User: A tyrosine on one helix of my target, a MerR family transcriptional regulator from Bacilli, meets both chains of an antibody Fv.

Target: MHILSSGEIAQLFQISKYKIRHYIDEGILVPKRNPENGYYYFEETDIYRLYQIILFRKIGFSIQEIKESLLGEKVTTILE

Starting Fv: VH: EVQLQESGPSLVKPSQTLSLTCSVTGDLFSSILVSWIRKFPGNKLEYMGYIFGTGFTNYHPSLKSRISITRDTSKNQYYLQLNSVTTEDTATYYCASGGPVVWGAGTTVTVSS VL: DIVLTQSPATLSVTPGDSVSLSCRASQSVGSNLHWYQQKSHESPRLLIKYASMRASGIPSRFSGSGSGTDFTLSINSVETEDFGMYFCQQSYTLLATFGGGTKLEIK

Backbone model:
């Protein structure tokens, strides 16, 4: 399976869908949306990104520190 | 803590399939992403490919035609198959857990007539 | 493909010397660059993760710096157990790549 729903990615990482939504709202996880139903879907690069985010959170990084260190603000720039 | 151990034959003949097993112990987060890496006799490392906990895989482009990485979730084991081997596939093979990258001890495979 | 170029290929030093090893990426990897030590007949040992963070149990004489394309591993006061191979690895892409390595050997 190449694409996951929010529920499926939450189950894979054993975290709540609420935490997935939090990372999306903070801009550190940027999944695509299905234009017909508005649901987020997660590709392999999004799964890898979430893996990296959780790892940084485990070692004590804040959301802002993750934006600066791991992502380099590149994802935010792309969304402009 | 995550620990990984590779097992399989140490000698494989050219044109045969190399089959290796990686046994993983530790928490589930550390096994969401498992990779296979090999080290050639010149100490050059090659990242062969990965498998996610979903079963999704991707492979180094040079290996795509002959590599397969699979998983048995009930045993927490990960498998490498490399078809049609040649002497150039002689290497030490490692499995590794995602992050931080934790490596198995490695298993040396010689491809020889 | 992101190519990692390590230099020099070999460093010959006396215990107690301080050294720096270079890793250059063909494109920016942000801070997604890791350093490993590999001694003969051993698995790679993670030294520095994410450019500058020492992995658990790594002595403070090891440090990492850099971001983007240019990265440095520094060893202050090399000890006899430090001789061996050193590799960098990028994790910016899903299919990671490795540098060619630097051999640290006794002079």

How should I read this interface?

Reply: That tyrosine is Y48, on a largely helical surface. Numbering is sequential along each chain; residues marked heavy-chain or light-chain are the antibody's, and the rest are the target's. All structures and binding changes here come from computational prediction, not laboratory measurement.

User: What does heavy-chain F52V do? The phenylalanine lies against I47 and Y48.

Reply: Predicted binding is far weaker, and no reliable pose emerges. Valine may be too short to reach that helix.

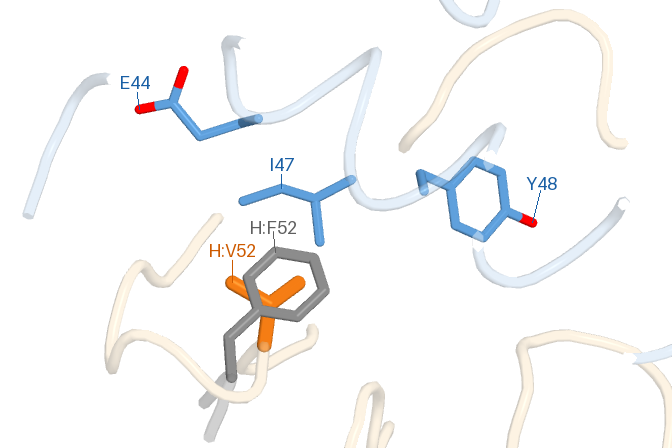
Heavy-chain F52V beside target E44, I47 and Y48, with the old side chain gray, the new one orange and target residues blue. Dashes in these pictures mark polar contacts in a single prediction; only those that persist from model to model count as bonds in the text.

User: And heavy-chain L33P, where the CDR-H1 leucine touches Y48?

Reply: The modelled interface deteriorates. Proline meets Y51 and the pose shifts. Despite new contacts elsewhere, heavy-chain F29 loses F13, Y51 and I54, which probably accounts for the cost.

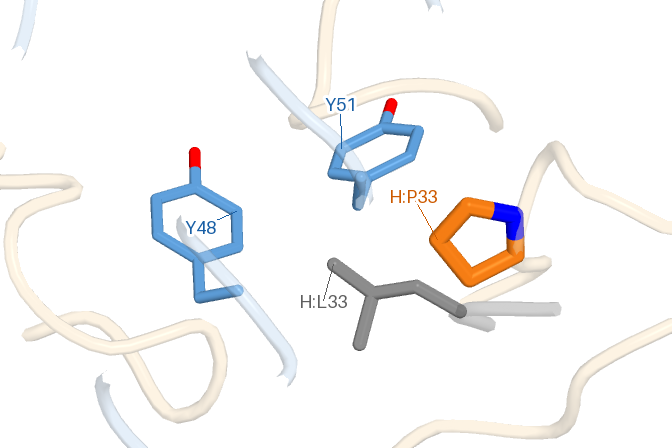
Heavy-chain L33P with target Y48 and Y51.

User: Heavy-chain F29 sits among F13, Y51, I54, L55 and K58. What about F29E?

Reply: This swap is predicted to be severely damaging. The antibody cannot be placed confidently, plausibly because a mostly hydrophobic pocket is a poor home for a charge.

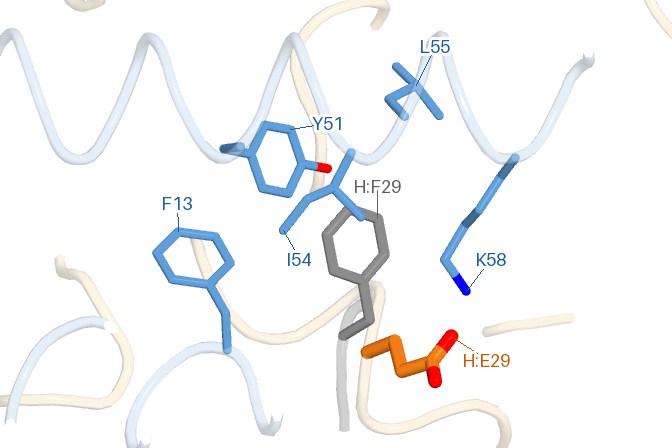
Heavy-chain F29E, overlaid on the earlier pose, among target F13, Y51, I54, L55 and K58.

User: Light-chain S91 makes a backbone hydrogen bond to Y48. How does S91R fare?

Reply: Predicted binding is much weaker, with no dependable pose. Arginine is probably too bulky this close to the helix.

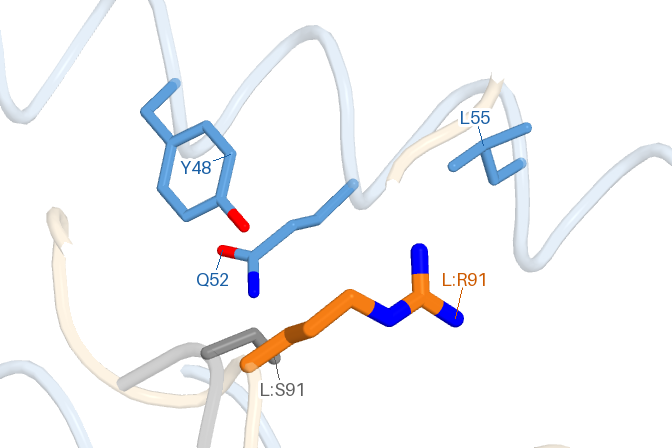
Light-chain S91R near target Y48, Q52 and L55.

User: Suppose heavy-chain F56G and G98R come together. The phenylalanine contacts H2 and E44, while the glycine grazes Y51.

Reply: The modelled interface deteriorates sharply, leaving the pose uncertain. Losing the ring, crowding Y51 or both could be responsible.

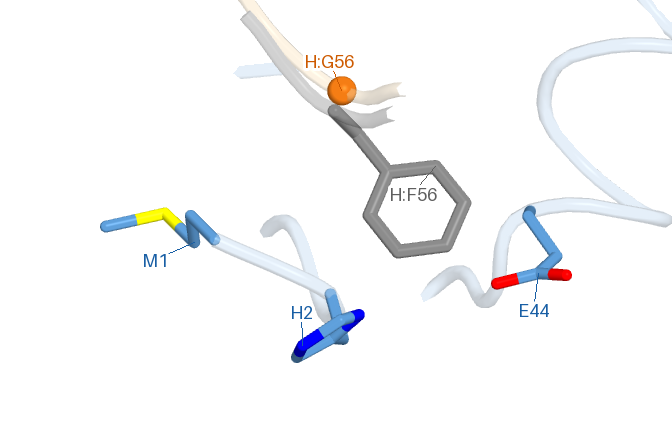
Heavy-chain F56G, overlaid on the earlier pose, with target M1, H2 and E44.

User: What about heavy-chain S97P in CDR-H3? The serine has no consistent target contact.

Reply: The modelled interface improves, and this becomes the working design. Proline only brushes Y51, but heavy-chain D27 gains a salt bridge to K58, heavy-chain F56 reaches I47, and light-chain N32 hydrogen-bonds to the S69 backbone. Proline may act indirectly, by stiffening its loop.

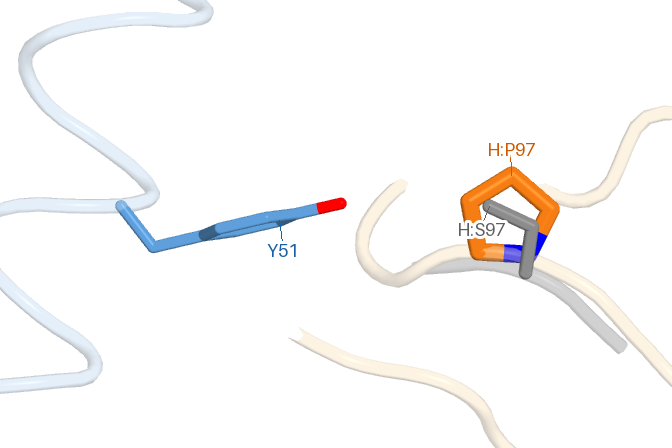
Heavy-chain S97P beside target Y51.

User: This round pairs heavy-chain F56R with light-chain Y92L. The phenylalanine now touches H2, L4 and I47; the tyrosine rests on L70 and hydrogen-bonds to its backbone.

Reply: The pair is predicted to be very damaging. Arginine keeps H2 and forms a salt bridge with E44, leucine skims Y48, Q52 and T77, and heavy-chain T54 loses L12. The salt bridge may not repay the lost packing, though this round cannot separate the swaps.

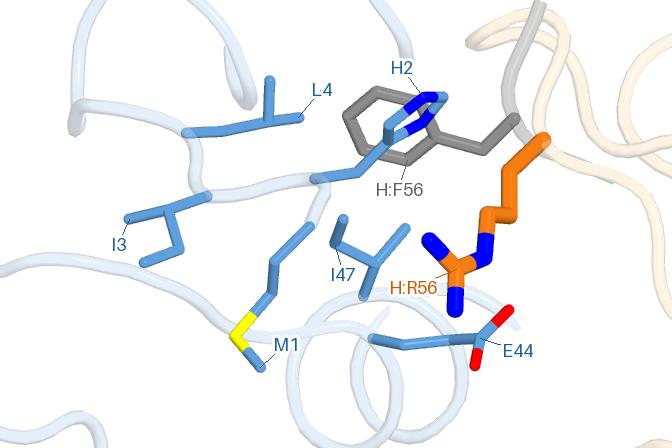
Heavy-chain F56R with target H2, L4, E44 and I47.

User: Heavy-chain I32 contacts F13 and Y51. What happens with I32T?

Reply: It is predicted to be tolerated, without a gain, so the working design keeps isoleucine. Threonine retains F13, although the Y51 contact goes, as do contacts elsewhere with Q14 and the L70 backbone. Its similar branched shape may suffice.

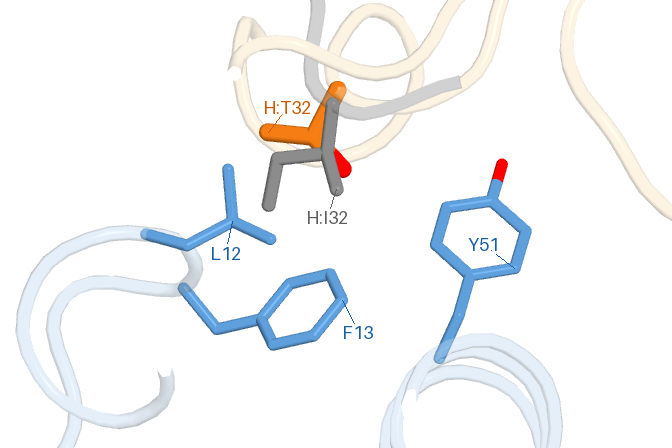
Heavy-chain I32T near target L12, F13 and Y51.

User: How about heavy-chain F52L with light-chain Y92L? The phenylalanine lies on I47 and Y48, the tyrosine on L70.

Reply: Predicted binding is stronger, and both swaps join the working design. Heavy-chain L52 meets E44, and light-chain L92 makes a backbone hydrogen bond to Q52. Heavy-chain T54 trades L12 for H2, while the K58 salt bridge and the heavy-chain F56 contact with I47 disappear. Leucine may supply reach that valine lacked at heavy-chain 52, but this round alone credits neither swap.

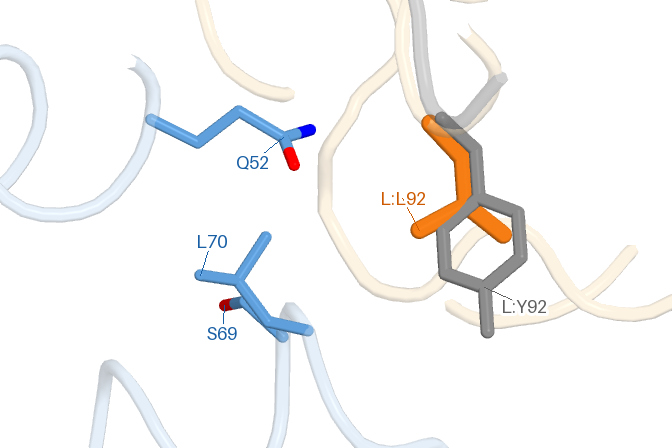
Light-chain Y92L with target Q52, S69 and L70.

User: And heavy-chain I32A, with the isoleucine still against F13 and Y51?

Reply: The modelled interface deteriorates greatly. Alanine touches L12 and F13 but misses Y51, and the K58 salt bridge returns. Threonine also lost Y51 and was tolerated, so the likelier problem is insufficient bulk or branching.

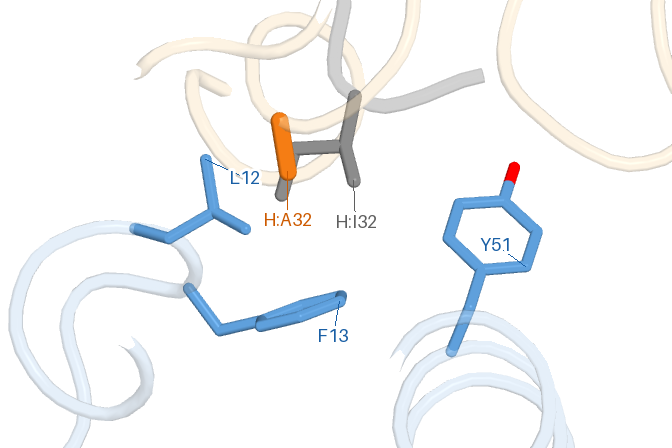
Heavy-chain I32A beside target L12, F13 and Y51.

User: Light-chain L92 has that backbone bond to Q52. What does reverting it, L92Y, do?

Reply: Predicted binding is essentially unchanged, and leucine stays. Tyrosine settles against L70 again. Since either residue serves, the earlier paired gain probably comes from heavy-chain F52L, and the paired loss more likely from heavy-chain F56R.

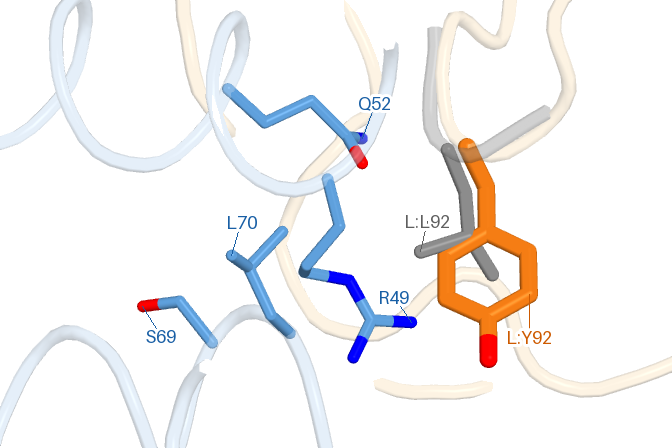
Light-chain L92Y with target R49, Q52, S69 and L70.

User: What of heavy-chain F29V? The ring currently contacts F13, Y51, I54 and L55.

Reply: Predicted binding is weaker. Valine keeps only Y51, although the K58 salt bridge reappears. Hydrophobicity alone seems insufficient without the size to span this pocket.

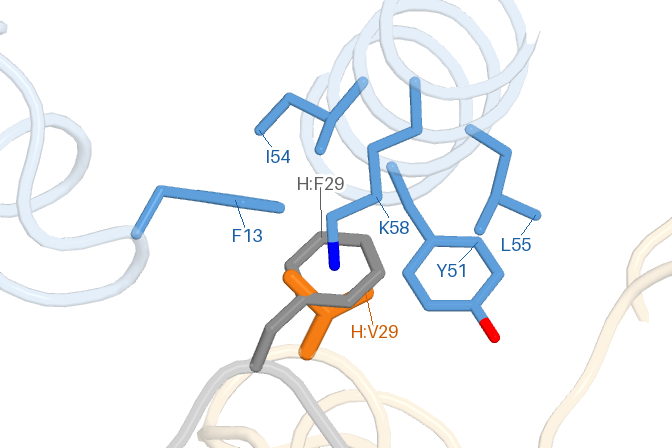
Heavy-chain F29V among target F13, Y51, I54, L55 and K58.

User: Light-chain S91 now has backbone hydrogen bonds to Y48 and Q52. What follows from S91A?

Reply: The modelled interface holds about level, and serine remains. Alanine preserves the Y48 bond but not the Q52 one, and heavy-chain T54 loses H2. Given the arginine result, smallness seems to matter more than the hydroxyl.

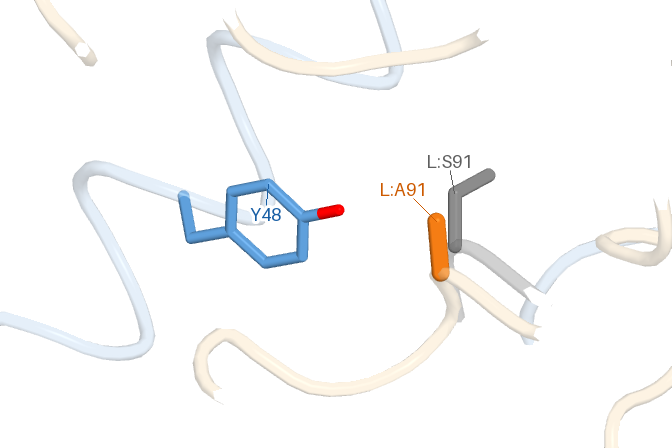
Light-chain S91A beside target Y48.

User: Heavy-chain F56 now rests against E44. How does F56W fare?

Reply: It is predicted to be advantageous and enters the working design. Tryptophan covers H2, I3, L4, E44 and I47, while heavy-chain T54 gives up H2. The larger ring probably helps by bridging the target's N-terminal segment and the neighbouring helix.

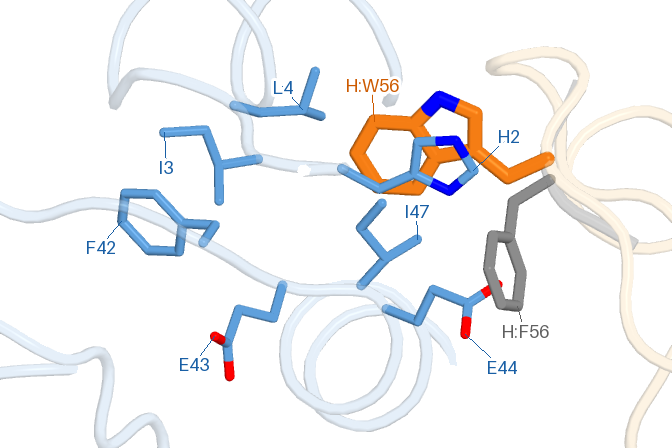
Heavy-chain F56W with target H2, I3, L4, E44 and I47.

User: And heavy-chain W56L, replacing the ring across that patch?

Reply: The modelled interface deteriorates, so tryptophan stays. Leucine reaches only H2 and E44, suggesting that this patch needs a broader side chain.

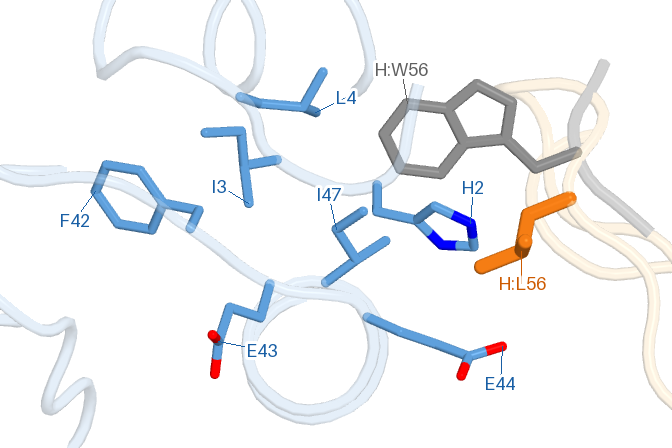
Heavy-chain W56L with target H2, I3, L4, E44 and I47.

User: Which design comes out best overall?

Reply: The one carrying heavy-chain F52L, F56W and S97P with light-chain Y92L. Its interface is confidently modelled, and its predicted binding is far stronger than the starting design's.

Final Fv: VH: EVQLQESGPSLVKPSQTLSLTCSVTGDLFSSILVSWIRKFPGNKLEYMGYILGTGWTNYHPSLKSRISITRDTSKNQYYLQLNSVTTEDTATYYCAPGGPVVWGAGTTVTVSS VL: DIVLTQSPATLSVTPGDSVSLSCRASQSVGSNLHWYQQKSHESPRLLIKYASMRASGIPSRFSGSGSGTDFTLSINSVETEDFGMYFCQQSLTLLATFGGGTKLEIK

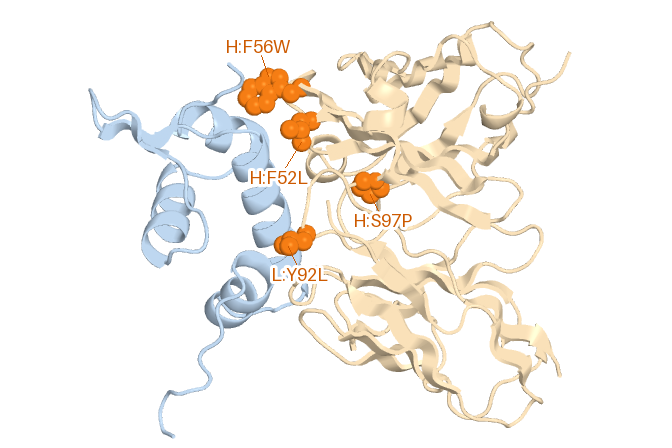
The final complex, with the target pale blue, the antibody pale orange and side chains that differ from the start as orange spheres.

User: What does this target want from a binder?

Reply: The predictions favor two aromatic anchors: heavy-chain F29 in the pocket of F13, Y51, I54 and L55, and heavy-chain W56 across H2, I3, L4, E44 and I47. Around them, they favor a branched residue at heavy-chain 32, leucines at heavy-chain 33 and 52, and proline at heavy-chain 97. Light-chain 91 is best kept small, with its backbone bond to Y48, while light-chain 92 accepts leucine or tyrosine.

They argue against shrinking or charging either anchor, and against alanine at heavy-chain 32, proline at heavy-chain 33, valine at heavy-chain 52 and arginine at light-chain 91. In these models, an added salt bridge does not make up for lost packing at an anchor.